A nanobody against aminoglycoside N(6')-acetyltransferase type 1

The surface our binder covers is built from helices, strands and loops, and it is rich in tryptophans, tyrosines and acidic side chains. It belongs to aminoglycoside N(6')-acetyltransferase type 1 from Klebsiella pneumoniae.

Here is the target: MSIQHFQTKLGITKYSIVTNSNDSVTLRLMTEHDLAMLYEWLNRSHIVEWWGGEEARPTLADVQEQYLPSVLAQESVTPYIAMLNGEPIGYAQSYVALGSGDGWWEEETDPGVRGIDQLLANASQLGKGLGTKLVRALVELLFNDPEVTKIQTDPSPSNLRAIRCYEKAGFERQGTVTTPDGPAVYMVQTRQAFERTRSVA

And here is the starting binder, a nanobody of 118 residues: EVQLVESGGRLVRTGGSLRLSCAASGSTSSIRTMGWFRQAPGKEREVVALINTGDGSTWHADFVKGRFTISRDNAKNTVYLQMNSLKPEDTAVYYCAASKFLERKLYWGQGTQVTVSS

Backbone model:
């Protein structure tokens, strides 16, 4: 069963957040019915390479237990499926930075800060600007909530593709920080910067 | 569930050495990063050293560079912290931690006490 057939059979557009992206990339909320697809994606070699390597491959049970949207919500994480012309192309998530705990963002005091993570499902689509379109769609989705003041990312310093992708999407580097997951390049886009970029574009 | 069990904390003299161990069990297949944190009395918990379980790259805090080394035994799902040239300010409870991809929460061990006497 292909990912396309799985998505078509679900027909779950009425439960998704519709975003207005000029790049034809839209986002919908992930549901439990997406977990088999997510499992398959997370085991693809280009994904495994960046998410802990071969020994960090999740099992189906891991995905079903730990990435259920209701479980993620307990950690203030919202999962999405990225769509291109009606077809699923990737996974994204947002999280609330304030109150993350466990050494994450402990100096943060603004309840309006959101972080993001994303991946593209197909290796053949890497390096073709699709990641930038996904990130832009996610940024637009989040800033539609008037409580959101700033969006942050924390790519590994070695992930030059992701860093460049975020820069093209309007993020600016703030420096290197240490996170519980290792060193990261801290990057942000403020609401003010987002609004200026849209008015010039 | 991921379970982390630390061992090896004890009393040592200034200038001494100690090796901490952390064994991971349970749902370990999605662990991306393992590491060591420490918490001294009256202080915030701070990261000491981290290791990526995929490519084996490591990171060490500046206050321990040249003295502490994190390493991993892939066959045993075990990480180690070799602590050399110990100072009284290294006295703390040392915690093993692990993170999984897509998760923004850490899994913690119960901690092991390291005390460095003058």
């Amino acid at each position: 069963m292909s990912i396309q057939h799985f998505q078509t059979k679900l027909g779950i557009t009425k439960y998704s957040i519709v975003t207005n992206s000029n790049d034809s990339v839209t986002l919908r909320l992930m549901t439990e019915h997406d977990l088999a697809m997510l499992y398959e994606w997370l085991n693809r070699s280009h994904i495994v390479e960046w998410w802990g390597g071969e020994e960090a491959r999740p099992t189906l049970a891991d995905v079903q237990e730990q990435y259920l949207p209701s479980v993620l919500a307990q950690e203030s994480v919202t999962p999405y499926i990225a769509m291109l012309n009606g077809e699923p192309i990737g996974y994204a998530q947002s999280y609330v930075a304030l109150g993350s705990g466990d050494g994450w963002w402990e100096e943060e005091t603004d309840p309006g800060v959101r972080g993001i993570d994303q991946l593209l499902a197909n290796a053949s689509q890497l390096g073709k600007g699709l990641g930038t379109k996904l990130v832009r769609a996610l940024v637009e989705l989040l800033f539609n909530d008037p409580e959101v003041t700033k969006i942050q990312t924390d790519p590994s310093p070695s992930n030059l593709r992701a860093i460049r992708c975020y820069e093209k999407a309007g993020f600016e580097r703030q420096g290197t920080v240490t996170t519980p997951d290792g060193p990261a390049v801290y990057m942000v886009q403020t609401r003010q910067a987002f609004e200026r970029t849209r008015s010039v574009a | 569930e991921v379970q982390l069990v630390e061992s090896g904390g004890r009393l040592v003299r200034t200038g001494g050495s100690l090796r901490l161990s952390c064994a991971a069990s349970g749902s370990t297949s999605s662990i991306r990063t393992m590491g060591w944190f420490r918490q001294a009395p009256g202080k915030e918990r701070e990261v000491v050293a981290l290791i990526n379980t995929g490519d084996g790259s490591t990171w060490h805090a500046d206050f321990v560079k040249g003295r502490f080394t994190i390493s991993r035994d892939n066959a045993k799902n075990t990480v180690y912290l070799q602590m050399n040239s110990l100072k009284p300010e290294d006295t703390a409870v040392y915690y093993c931690a692990a993170s999984k991809f897509l998760e923004r929460k850490l899994y913690w061990g119960q901690g092991t006490q390291v005390t460095v006497s003058s």

Numbering runs sequentially along each chain, without an antibody scheme. Every structure and outcome here is a computed prediction, untested by experiment. Each round alters the best design so far, which we call the incumbent.

We begin in CDR1 with T28R, for which the model expects binding to rise. Neither threonine nor arginine keeps a lasting contact with the target. Nearby, binder S30 gains a backbone hydrogen bond with target A56, so the effect may be indirect, but the contacts leave the cause open. R28 is carried forward.

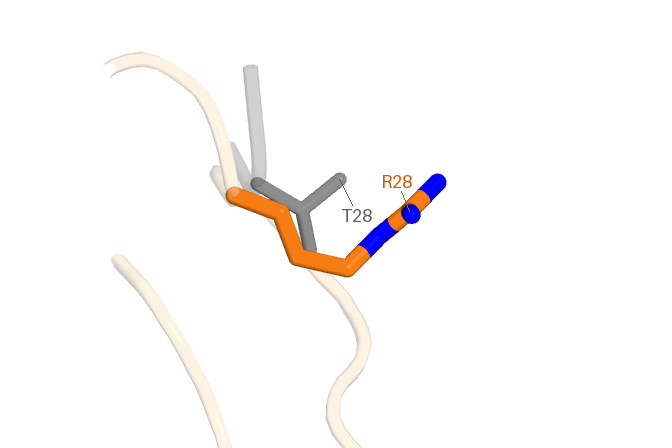
T28R, with the old side chain gray and the new one orange; target residues, blue in the close-ups, are too distant to appear here. Here and below, any dashes link polar atoms that lie close in one sampled model; the text follows the consensus of the predictions, so the two can differ.

Introduced together into the incumbent, R32L in CDR1 and S99T in CDR3 produce a predicted loss in binding. Leucine lies against target W51 and D181 but gives up the arginine's salt bridge to D181. Threonine keeps the serine's hydrogen bond to that aspartate and adds contact with target P180. Taking a polar partner from a carboxylate could be costly, though this round cannot separate the substitutions. Neither is kept.

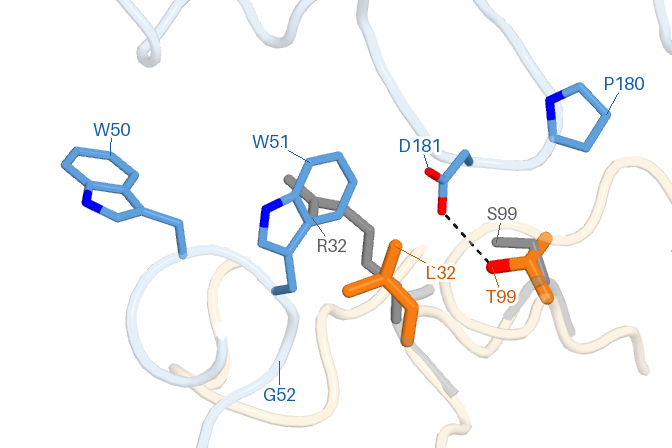
R32L and S99T, with target W50, W51, G52, P180 and D181.

Modeling suggests that with G54L, in CDR2, the binder gains affinity. Glycine only grazes target G52, whereas leucine rests against target E49 and W50. A side chain here presumably covers surface that glycine cannot reach. L54 joins the incumbent.

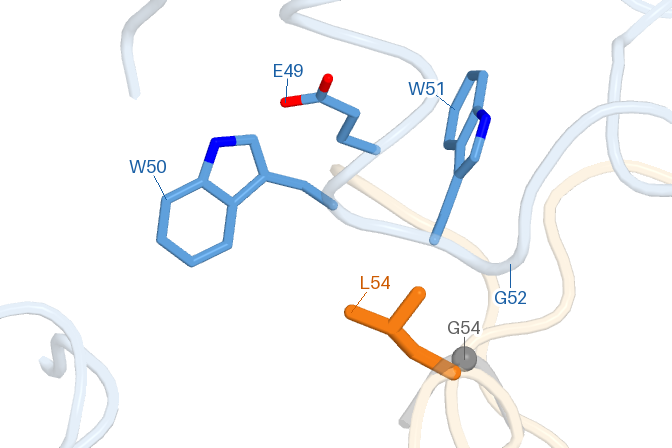
G54L beside target E49, W50, W51 and G52.

The S27M variant, in CDR1, is predicted to leave the binder far less able to bind. Serine hydrogen-bonds to target D62, while methionine has no hydroxyl to offer and finds no stable partner. Despite some new contacts elsewhere, binder S30 and T33 also lose hydrogen bonds to the target backbone, so the serine may help position the loop. S27 stays.

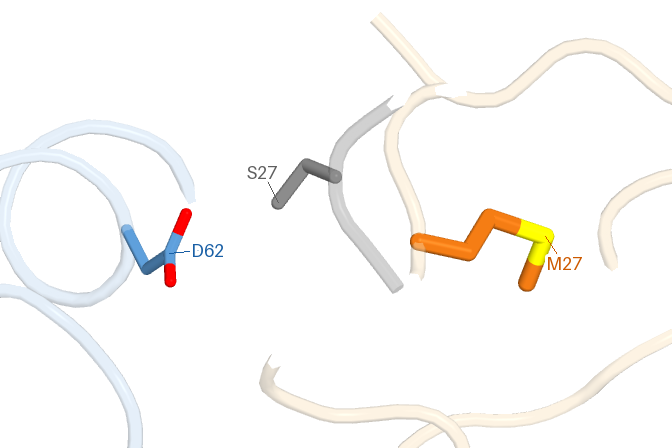
S27M and target D62.

Carrying S99H in CDR3, the binder is expected to be about as strong as the incumbent. Histidine preserves the hydrogen bond to target D181 and presses against both that residue and target W104. However, binder T33 loses its bond to the D181 backbone, and the gains and losses may cancel. The incumbent stands.

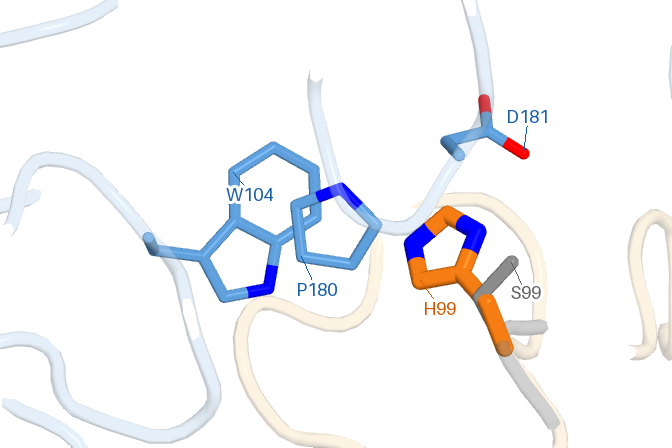
S99H among target W104, P180 and D181.

For S30L in CDR1 together with S99T in CDR3, the model expects binding to rise slightly. Leucine retains the backbone bond to target A56 and the contact with W51, and extends to target P58 and Y67, whose rings suit a nonpolar side chain. Threonine still hydrogen-bonds to target D181, now also fitting against it and P180. Either substitution could supply the benefit, and both go forward.

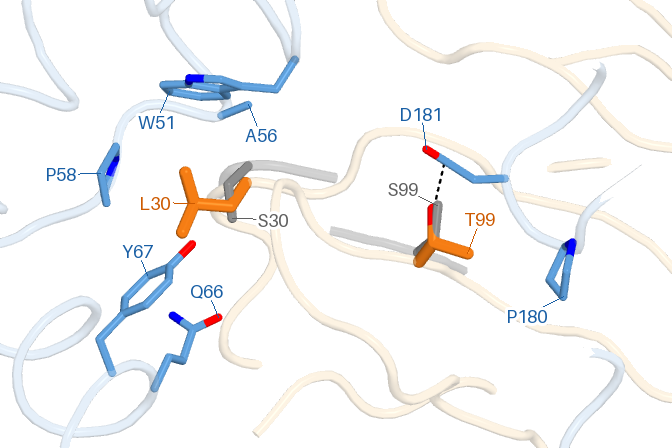
S30L and S99T, with target W51, A56, P58, Y67, P180 and D181.

Placed in the incumbent, R32K in CDR1 produces essentially no change in predicted binding. Lysine drops the arginine's hydrogen bond to the backbone of target W50 and its contact with W51, but maintains the salt bridge to target D181. That suggests the aspartate is the more important partner. We keep R32.

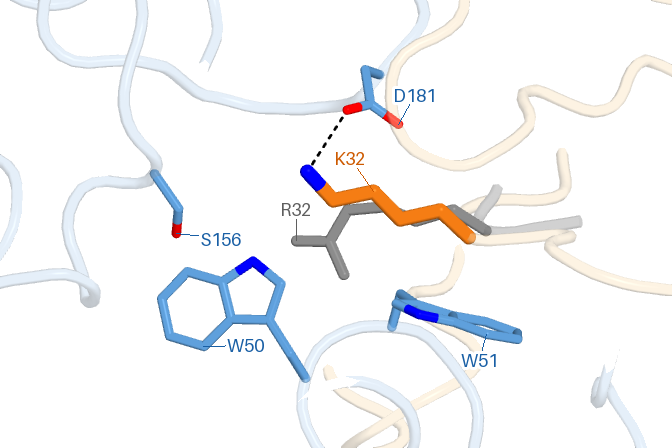
R32K near target W50, W51, S156 and D181.

With T33F, also in CDR1, modeling suggests that the binder loses affinity. Threonine hydrogen-bonds to both the side chain and the backbone of target D181. Phenylalanine leans on target D181 and G182 but makes neither bond, and a nonpolar ring seems a poor exchange beside a carboxylate. T33 remains.

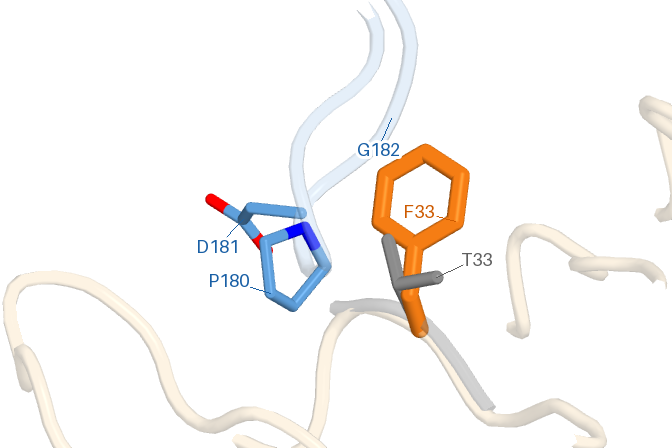
T33F against target P180, D181 and G182.

The F101I variant, in CDR3, is predicted to leave the binder slightly less able to bind. Phenylalanine touches a hydrophobic cluster of target L42, W51 and L119. Isoleucine holds the backbone hydrogen bond to target Y67, but within the cluster it reaches only W51, probably filling the space less well. We stay with F101.

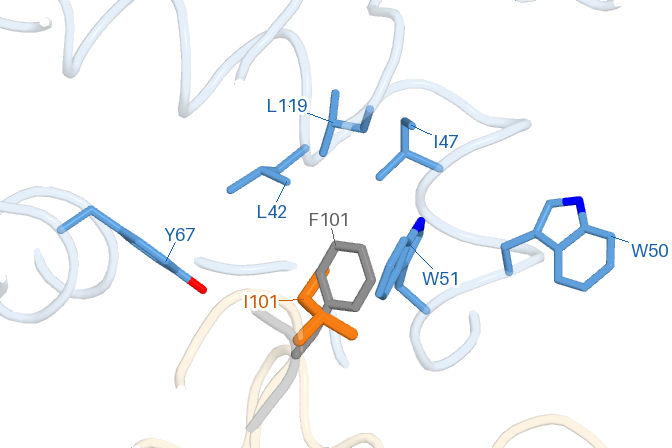
F101I among target L42, I47, W50, W51, Y67 and L119.

Carrying L102W, next along CDR3, the binder is expected to be weaker than the incumbent. Leucine sits against target Y67, Y91 and D117, with its backbone bonded to target Q93. Tryptophan keeps all this and spreads onto target W51, Q118 and L119. Meanwhile, binder L30 loses target Y67, and binder F101 loses target L42. The large ring may win its contacts by displacing its neighbours, and it is not adopted.

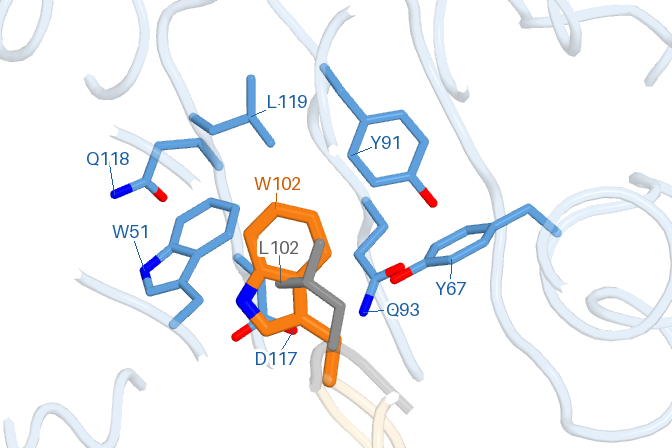
L102W with target W51, Y67, Y91, Q93, D117, Q118 and L119.

For L30S and L54G, which restore starting residues in CDR1 and CDR2, the model expects binding to fall. Serine keeps the backbone bond to target A56 but lets go of W51, P58 and Y67, and glycine gives up target W50. This agrees with the earlier rounds at these positions, without telling us how the loss divides. Both leucines stay.

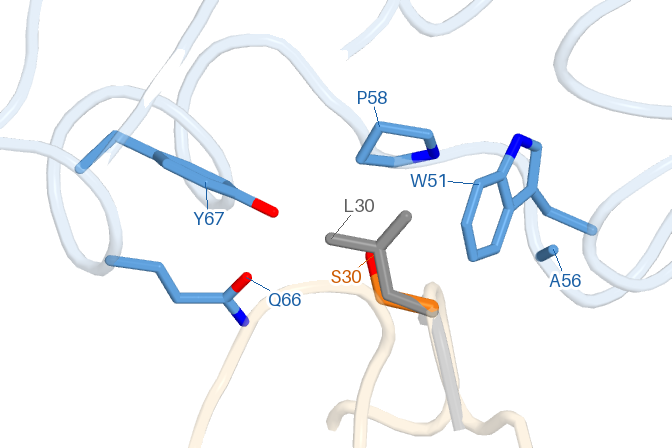
L30S beside target W51, A56, P58, Q66 and Y67.

Introduced into the incumbent, R32N in CDR1 produces about no net change in computed binding. Asparagine still touches target W51 and D181, and replaces the salt bridge with a hydrogen bond to D181. So positive charge appears dispensable here. What arginine, lysine and asparagine share, and leucine lacks, is a polar link to that aspartate. The incumbent is unchanged.

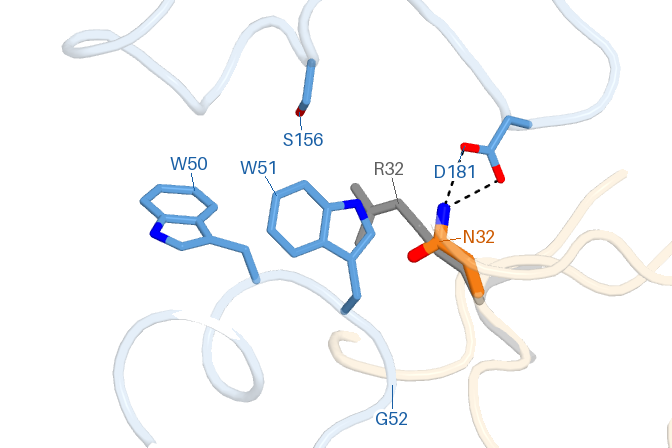
R32N near target W50, W51, G52, S156 and D181.

Modeling suggests that with F101L, in CDR3, the binder loses affinity. Leucine contacts target W50 and W51 and keeps the backbone bond to Y67, but like isoleucine it misses target L42 and L119. Both results point to the reach of the aromatic ring, although the contacts do not clearly explain why leucine costs more. F101 is retained.

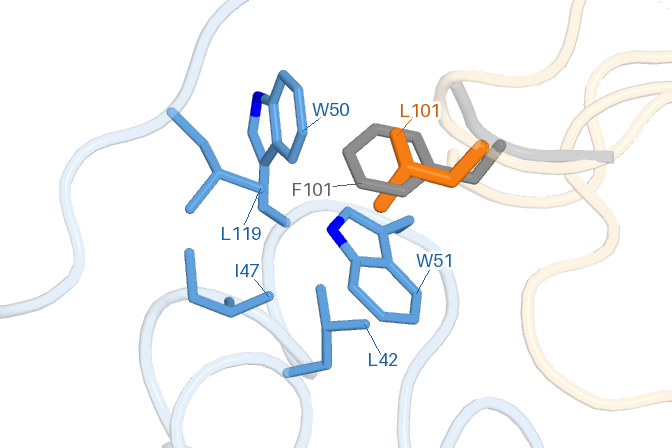
F101L among target L42, I47, W50, W51 and L119.

The L54N variant, in CDR2, is predicted to leave the binder about as able to bind as before. In place of leucine's contact with target W50, asparagine hydrogen-bonds to the backbone of target E49 and rests on W51 and G52. This patch apparently accepts either polar or nonpolar contact from a side chain that reaches it. L54 stays.

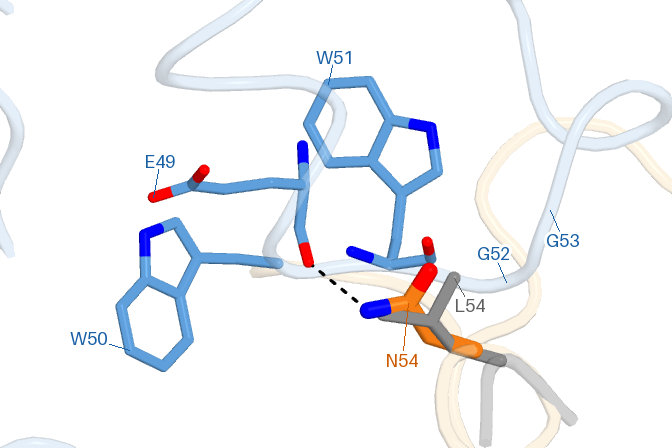
L54N beside target E49, W50, W51, G52 and G53.

Carrying L106V in CDR3, the binder is expected to be slightly stronger than the incumbent. Valine keeps the leucine's contacts with target D102 and P180 and loses target W104, while binder F101 picks up target W50. A smaller side chain may let the loop settle differently, but the contacts offer no clear explanation. V106 is accepted.

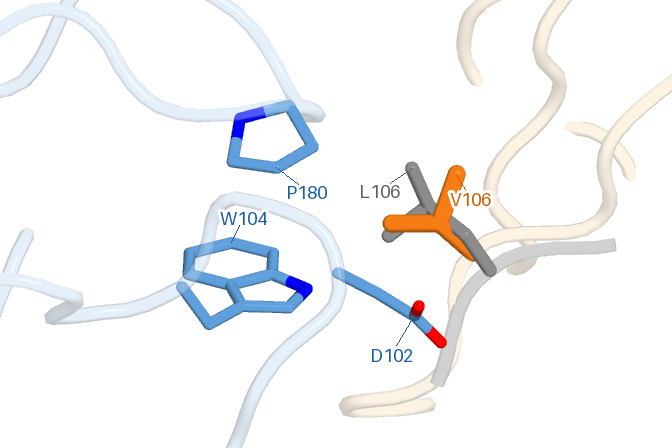
L106V with target D102, W104 and P180.

That leaves us with the best design overall, which carries T28R, S30L, G54L, S99T and L106V. It is predicted to bind far better than the starting nanobody, and its interface is modelled with confidence.

Here is its sequence: EVQLVESGGRLVRTGGSLRLSCAASGSRSLIRTMGWFRQAPGKEREVVALINTLDGSTWHADFVKGRFTISRDNAKNTVYLQMNSLKPEDTAVYYCAATKFLERKVYWGQGTQVTVSS

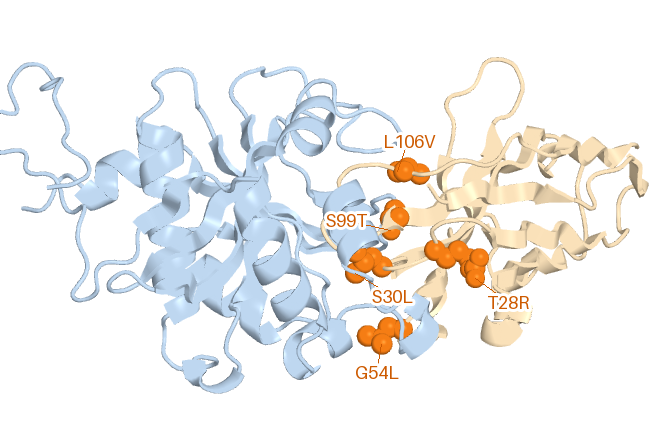
The final complex, with the target pale blue, the binder pale orange, and side chains that differ from the start as orange spheres.

So what does this target want from a binder? The predictions favor polar partners for its aspartates. Target D62 takes hydrogen bonds from binder S27 and S29. Target D181 is best served by binder T33, a hydrogen-bonding residue at 99 and probably a polar one at 32, which need not be charged. Binder R104 forms salt bridges with target D117 and D154, though no round tests its importance.

Around target W50 and W51, the predictions favor phenylalanine at binder position 101 and a side chain such as leucine or asparagine at 54. Leucine at 30 looks useful too, but is only ever changed alongside another residue. Arginine at 28 and, slightly, valine at 106 are preferred for less evident reasons.

They argue against trading the binder's hydroxyls at 27 or 33 for nonpolar bulk, replacing the ring at 101 with a branched aliphatic side chain, leaving glycine at 54, or enlarging L102 to tryptophan. On this surface, extra contact seems to pay when it leaves the existing hydrogen bonds and the packing of neighbouring residues intact.